The binder covers a patch made mostly of loops, along with a few strand residues, on a DUF5655 domain-containing protein from Bacteroidota. The patch offers a mix of polar side chains, exposed backbone and hydrophobic surface. The binder is a 68-residue minibinder whose two helices face it.

The target sequence, which may be one domain of the full protein: MDYIAENPRIAHFFAGKSDITKSLFNHFIAEYYKIGHLHLVPTKTMIALATTGDDGPRIAWVSQLGKNFVHVVFPFRQLYPDNLCFTKMGQVPGSNQYNHHFRMYNPEDVNAEVKKFMKLAYKELG

The starting binder: NNPNLTPQERAEAEREARRLLAEAQVLRDKVMEVHDNPDRYSPQDLEDAKRAYREGRRRYLRAKAKLQ

A model of the two together, with the target as the first chain:
């Protein structure tokens, strides 16, 4: 499925991006749609993943589209330090938001552990 | 909660799982470093880093499984 073509309002984020990066994005979104429906909402710098509509809860952010990677942030309400899939975790100052950073270089990086956290975000933040 | 573990055996298994997690996290960080620096590393370096990480991850998951 080409979620970029089906969502023209996010298309500008992909201007000049490689086919590898576009393919990684589409794979991540396809895996998320197996969990539940999402709305892909453009912001100034990021693509928000929202449930229940464009103004609904944000369960994740596509924060960077790199040369050969996609970077995703999960805004959990607590730290989950016992993980292998997050390269960075940190509290947003003055809040109960703890950003967990997933960087995807290959389709296989969306593994059982990542899918567990994708489901957790959908259930707990959505 | 593995019912075949005494409290001391459980504590030791938990400590070992934490040790293996820390080791696997170091190996994951090396994979990321190689990915982030393609001009400094060969394709074989990436494969070697991935292999080491997969082995460390497997050891951790086996150790964690003993706790449940």
């Amino acid at each position: 499925m080409d979620y970029i073509a089906e969502n023209p309002r996010i298309a500008h984020f992909f201007a000049g991006k490689s086919d590898i990066t576009k393919s990684l994005f589409n794979h991540f979104i396809a895996e998320y749609y197996k969990i539940g429906h999402l709305h892909l909402v453009p912001t100034k710098t990021m693509i928000a993943l929202a449930t229940t509509g464009d103004d609904g809860p944000r369960i994740a952010w596509v924060s960077q589209l790199g040369k050969n990677f996609v970077h995703v942030v999960f805004p959990f309400r607590q730290l989950y330090p016992d993980n292998l899939c997050f390269t960075k975790m940190g509290q947003v100052p003055g809040s109960n938001q703890y950003n967990h950073h997933f960087r995807m270089y290959n389709p296989e990086d969306v593994n059982a552990e990542v899918k567990k956290f994708m489901k957790l975000a959908y259930k707990e933040l959505g | 909660n593995n019912p075949n573990l005494t409290p001391q055996e459980r504590a030791e298994a938990e400590r070992e799982a934490r040790r293996l997690l820390a080791e696997a996290q170091v190996l994951r960080d090396k994979v990321m470093e190689v990915h982030d620096n393609p001009d400094r590393y060969s394709p074989q370096d990436l494969e070697d880093a991935k292999r080491a990480y997969r082995e460390g991850r497997r050891r951790y998951l086996r150790a964690k499984a003993k706790l449940q």

All structures and binding outcomes here come from computation, and none has been measured. Each trial mutates the parent, meaning the best design so far, and is compared with it.

## Trial 1: position 28

What does R28→Y do in the binder's first helix? It is predicted to diminish binding sharply. The parent's arginine hydrogen-bonds to the backbone of target L84 and F86 and lies against L84. With tyrosine, no reliable complex emerges. A rigid ring probably cannot reproduce the reach and hydrogen-bond donors of arginine, and the starting design remains the parent.

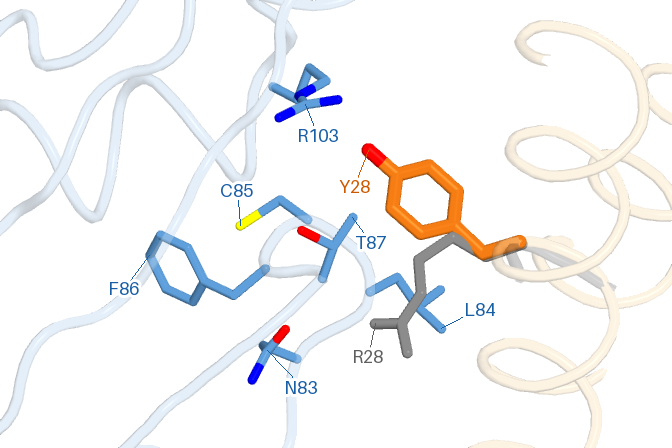
R28→Y is laid onto the parent's pose near target L84, F86 and T87, with the old side chain in gray, the new one in orange and target residues in blue. These views use one predicted model apiece and draw its polar contacts as dashes; the text counts only contacts that most of the models share.

## Trial 2: positions 28 and 53

How does the binder fare with R28→L and, in its second helix, Y53→H? The pair is predicted to diminish binding greatly, and neither is kept. No dependable pose is found. Leucine has no side-chain donors for the target backbone, while Y53 only grazes target L84 in the parent. Losing arginine is the likelier cause, though this trial cannot separate the two.

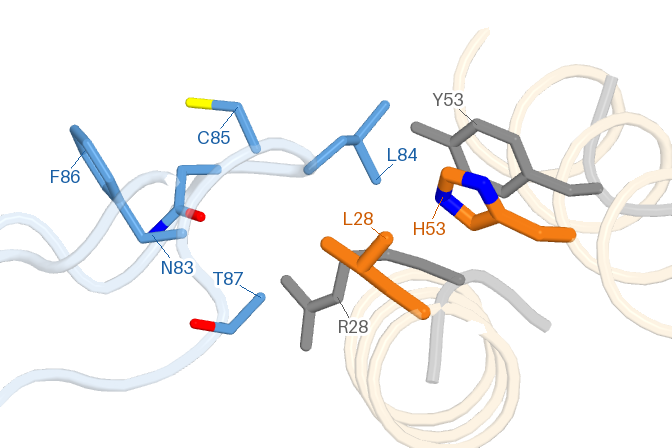
R28→L and Y53→H are shown with target N83 through T87.

## Trial 3: position 35

What comes of H35→Y, farther along the first helix? This mutation is predicted to boost binding, and the variant becomes the parent. Histidine simply rests against target Y105. Tyrosine keeps that contact, adds a hydrogen bond to target N106, and makes another through its own backbone to target N68.

Elsewhere, binder R28 gains contact with target T87 and binder M32 with target R103, while binder D36 loses its salt bridge to R103. The new contacts appear to outweigh that loss.

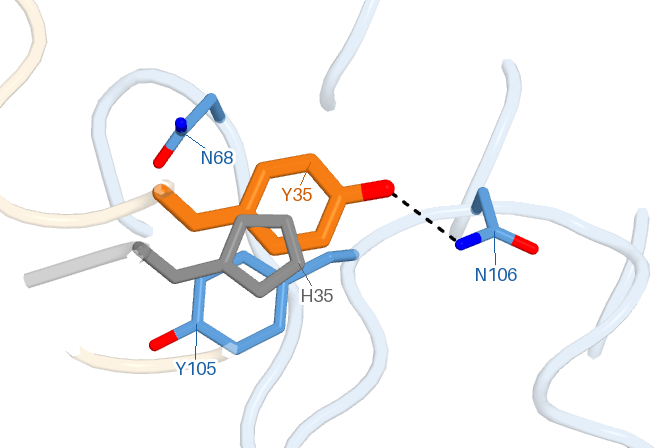
H35→Y is shown with target N68, Y105 and N106.

## Trial 4: position 35

What happens with Y35→F? A steep drop in binding is predicted, so tyrosine stays. The variant cannot be placed on the target with confidence. Phenylalanine retains a ring that could meet target Y105 but lacks the hydroxyl, which suggests that a polar group able to bond with target N106 matters here.

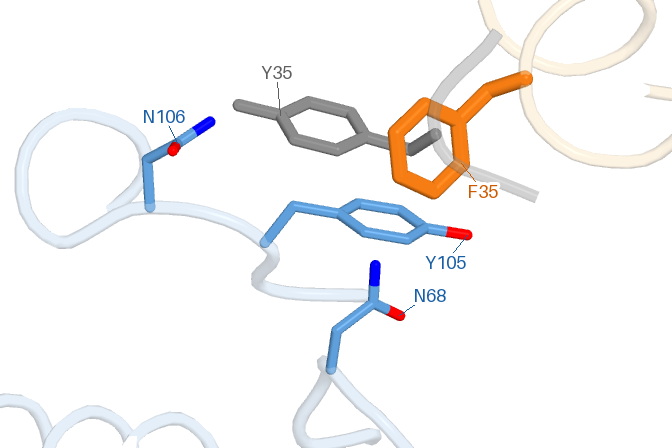
Y35→F is shown beside target N68, Y105 and N106.

## Trial 5: position 60

How does Y60→N, in the second helix, affect the design? Predicted binding is essentially unchanged, and the parent stands. The tyrosine hydrogen-bonds to target D82 and leans on L84, whereas the shorter asparagine only brushes L84. These contacts seem dispensable, a reminder that a modelled hydrogen bond need not contribute much.

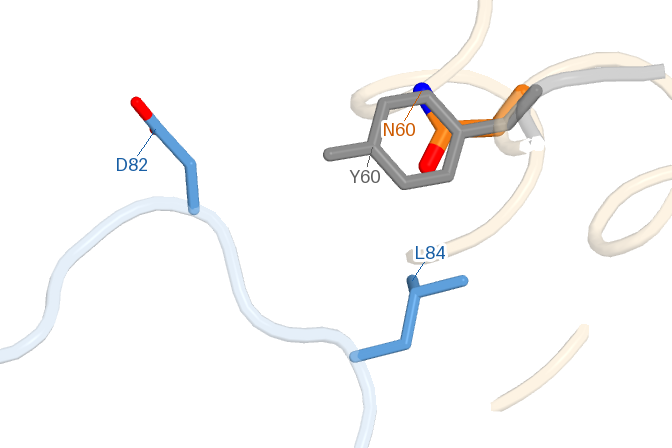
Y60→N is shown with target D82 and L84.

## Trial 6: position 28

What is the effect of R28→K? It is predicted to diminish binding, and arginine is retained. Lysine still hydrogen-bonds to the backbone of target L84, but loses the bond to F86 and the contact with T87. Binder M32 also parts from target R103. Positive charge alone seems insufficient: arginine's broad guanidinium group can span neighboring backbone oxygens more readily than lysine's amine.

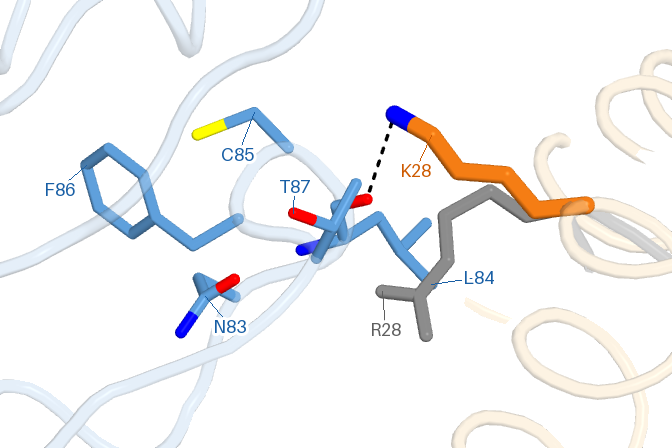
R28→K is shown alongside target N83 through T87.

## Trial 7: position 21

Where does L21→G, in the first helix, leave the binder? The mutation is predicted to diminish binding and is dropped. Leucine nestles against target L84, which glycine scarcely reaches. Binder Y60 and K64 gain hydrogen bonds to the backbone of target D82, while binder M32 loses contact with target R103. The new bonds apparently cannot repay the lost hydrophobic contact, and glycine may also loosen the helix.

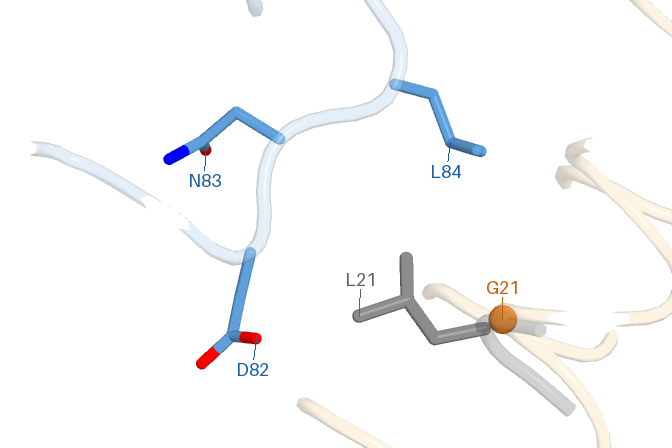
L21→G is shown with target D82, N83 and L84.

## Trial 8: position 50

What follows from K50→Q in the second helix? Binding is predicted to diminish, so lysine remains. Both side chains make only glancing contact with target N106, and the contacts do not explain the result. The lost positive charge may play a part.

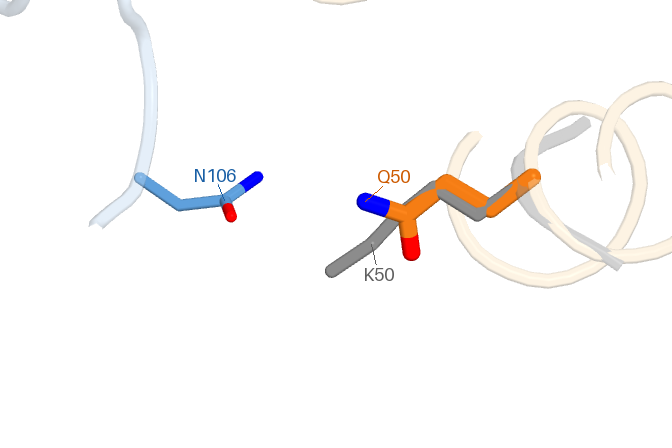
K50→Q is shown near target N106.

## Trial 9: positions 28 and 50

How do R28→M and K50→A perform together? They are predicted to diminish binding severely, and the parent is unchanged. No trustworthy pose results. Methionine is long and flexible but cannot supply arginine's bonds to the backbone of target L84 and F86. Alanine removes a lysine at the fringe of target N106. Other substitutions at each position already lower predicted binding, so both may contribute.

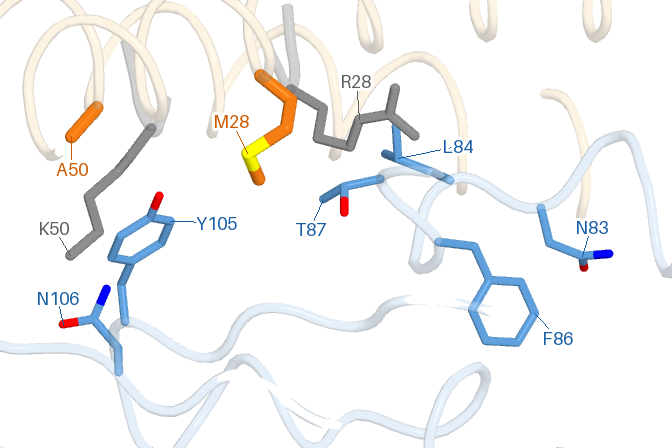
R28→M and K50→A are shown with target L84, F86, T87, Y105 and N106.

## Trial 10: positions 21 and 28

What about L21→P combined with R28→M? The prediction is a large loss of binding, and both are discarded. The variant has no convincing placement on the target. It gives up the leucine beside target L84 as well as the arginine's backbone bonds, and proline tends to break helices. Either mutation could be responsible.

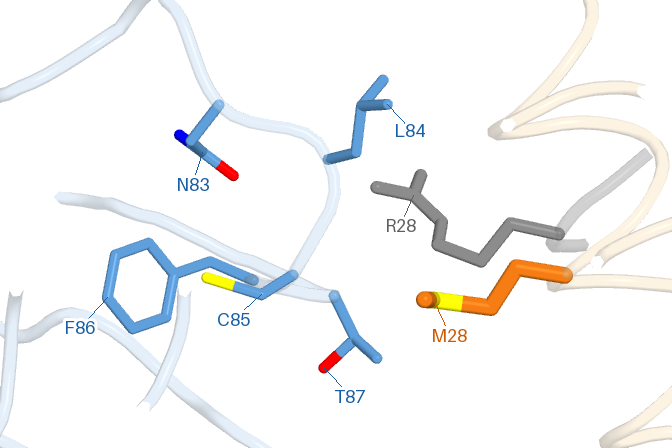
R28→M is shown with target N83 through T87.

## Trial 11: position 36

What does D36→W bring to the first helix? It is predicted to diminish binding drastically, so aspartate stays. In the parent, D36 touches target Y105 and hydrogen-bonds to it. With tryptophan the pose becomes uncertain. The bulky ring may crowd this spot, and it cannot accept a hydrogen bond as a carboxylate does.

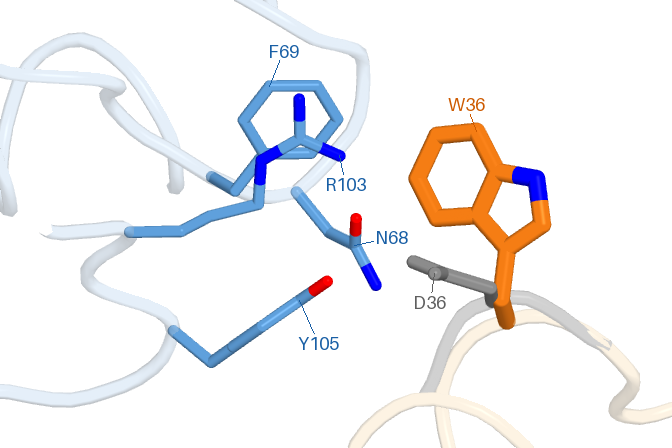
D36→W is laid onto the parent's pose near target N68, F69, R103 and Y105.

## Trial 12: position 32

How does M32→H, also in the first helix, turn out? It is predicted to boost binding, giving a new parent. Methionine touches target T87, R103 and Y105, while histidine keeps only Y105. A compact, polar ring may suit that tyrosine better than a flexible chain does, but the contacts alone do not account for the gain.

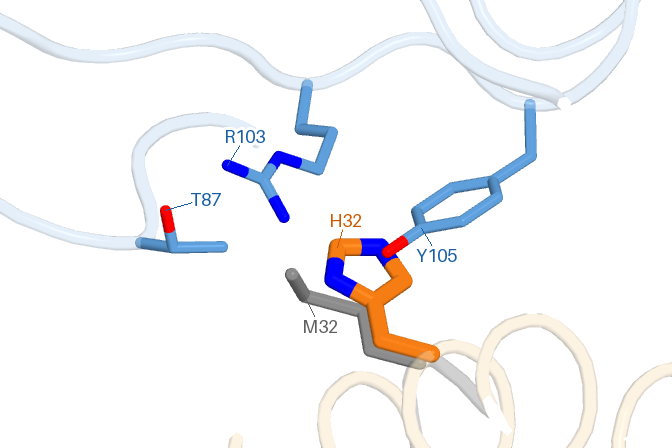
M32→H is shown with target T87, R103 and Y105.

## Trial 13: position 35

What results from Y35→W? Binding is predicted to diminish by a wide margin, and tyrosine is kept. Tryptophan preserves the backbone bond to target N68 and the contact with Y105, but the hydrogen bond to N106 disappears. As with phenylalanine, an aromatic ring alone seems inadequate. The indole's nitrogen is placed differently from tyrosine's hydroxyl, and its bulk may add strain.

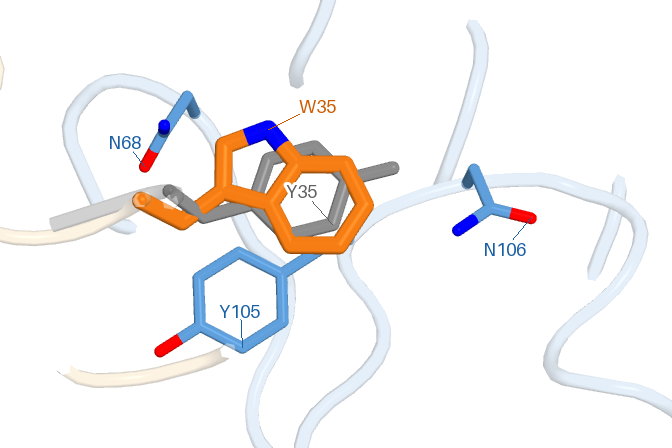
Y35→W is shown beside target N68, Y105 and N106.

## Trial 14: positions 24 and 25

How does the first helix respond to A24→G with Q25→A? Together they are predicted to boost binding, and both pass into the next parent. Beforehand, A24 sits against target L84 and Q25 hydrogen-bonds to the backbone of target N83. Afterward, both positions only skim L84, and binder L21 gains contact with N83. Smaller side chains may let the helix settle better against this loop, though neither mutation can be credited alone.

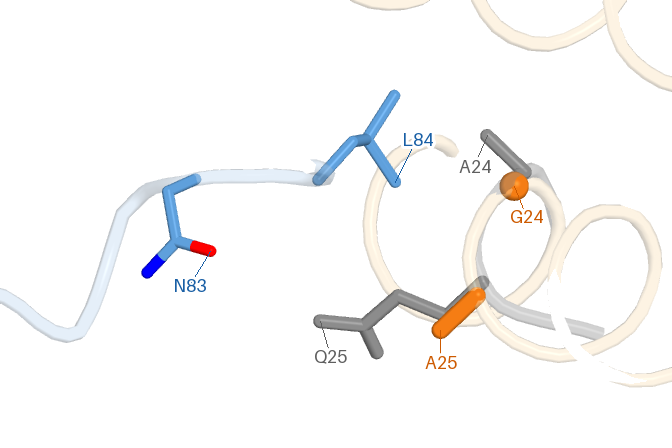
A24→G and Q25→A are shown with target N83 and L84.

## Trial 15: positions 25 and 28

What do A25→D and R28→Q do as a pair? They are predicted to diminish binding heavily, and neither is adopted. The complex cannot be modelled with any certainty. Glutamine can donate hydrogen bonds, but it is shorter than arginine and may not reach the backbone of target L84 and F86. Aspartate also puts a charge near hydrophobic L84, so the blame may be shared.

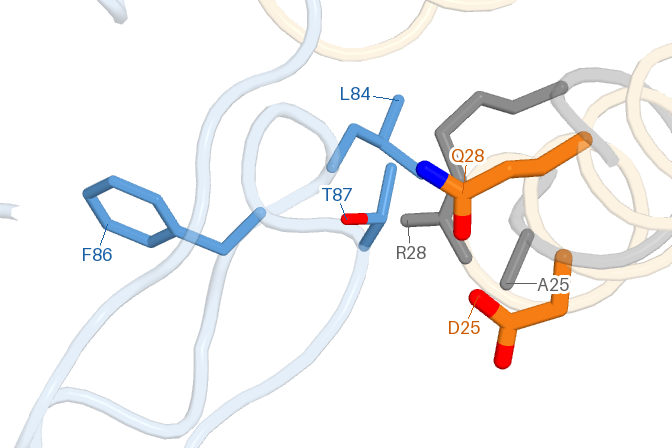
A25→D and R28→Q are shown with target L84, F86 and T87.

## Trial 16: positions 1 and 35

What happens when N1→Q accompanies Y35→H? This combination is predicted to diminish binding, leaving the parent in place. Position 1, in the binder's terminal loop, has no lasting target contact with either residue. Histidine here retains tyrosine's contacts with target N68, Y105 and N106, and binder K50 gains a salt bridge to target E108.

The contacts therefore do not explain the decline. Tyrosine's advantage in trial 3 points to position 35, perhaps through a better fit of the longer side chain, but an effect of N1→Q is not excluded.

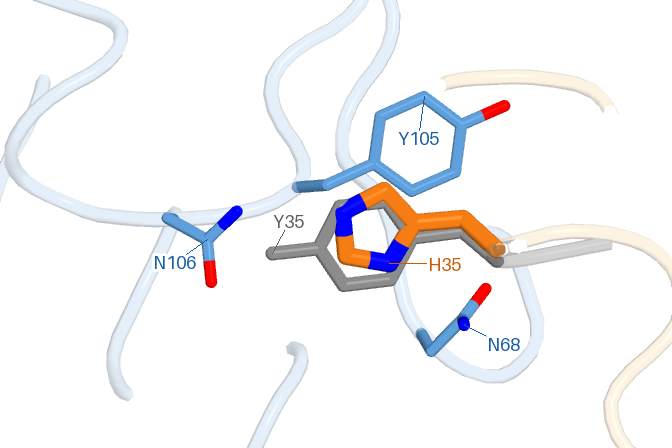
Y35→H is shown with target N68, Y105 and N106.

## Trial 17: positions 29 and 36

How does the design take D29→P together with D36→N? A major fall in binding is predicted, and both aspartates stay. No credible pose is obtained. D29 has only a faint contact with target T87, but proline there could kink the helix right beside binder R28. Asparagine removes the charge from the residue that bonds to target Y105. Whether it would be tolerated alone remains open.

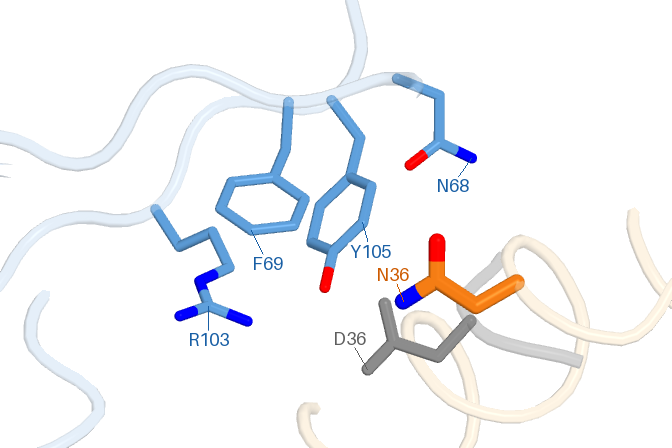
D36→N is laid onto the parent's pose near target N68, F69, R103 and Y105.

## Trial 18: position 21

What difference does L21→F make? Binding is predicted to stay about level, so the parent keeps leucine. Phenylalanine maintains the contacts with target N83 and L84 and extends to D82. Binder Y60 now touches D82 and bonds to its backbone, and binder K64 bonds to N83. Extra contacts bring no clear benefit, suggesting that leucine already supplies enough hydrophobic bulk.

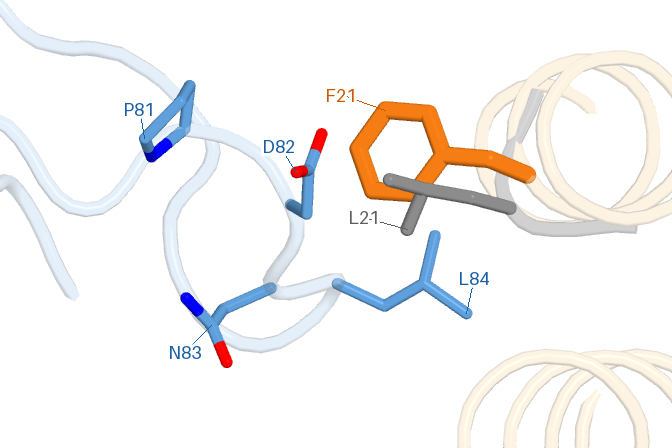
L21→F is shown with target P81, D82, N83 and L84.

## The best design

The best design overall comes from trial 14 and carries A24→G, Q25→A, M32→H and H35→Y. It is predicted to bind far better than the starting binder, with a confidently modelled interface.

Its sequence: NNPNLTPQERAEAEREARRLLAEGAVLRDKVHEVYDNPDRYSPQDLEDAKRAYREGRRRYLRAKAKLQ

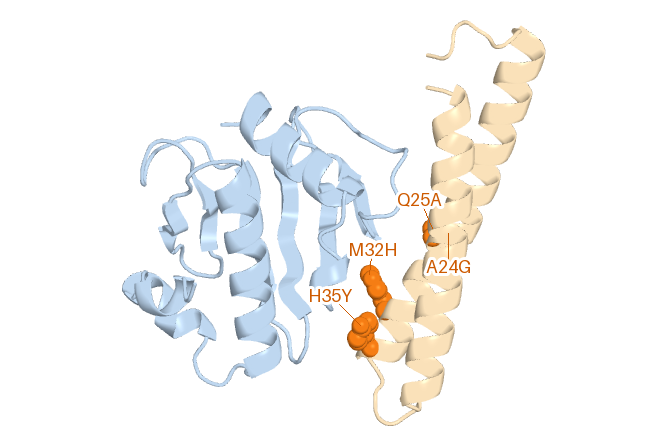
The whole final complex is shown with the target in pale blue, the binder in pale orange and side chains that differ from the start as orange spheres.

## What the target wants

The predictions favor a first helix anchored at two sites. At one, binder R28 hydrogen-bonds to the backbone of target L84 and F86 and touches T87. Every variant lacking this arginine has lower predicted binding, with lysine the least damaging. Nearby, position 21 suits a sizable hydrophobic side chain, leucine or phenylalanine, against target L84, and small residues are favored as a pair at 24 and 25.

At the other site, binder H32, Y35 and D36 gather around target Y105. Position 35 favors a ring with a polar group that reaches target N106, tyrosine above all. Histidine is preferred to methionine at 32, and aspartate to tryptophan at 36.

On the second helix, binder R57 and Y60 lie against target L84, although Y60 can give way to asparagine. Lysine is favored over glutamine at 50 for unclear reasons. Binder K64 bonds to the backbone of target D82 but sits near the like charge of target K116, and no trial mutates it.

The predictions argue against replacing R28, and against glycine at 21, phenylalanine or tryptophan at 35 and tryptophan at 36. Proline within the first helix also looks risky, though it appears only alongside other mutations.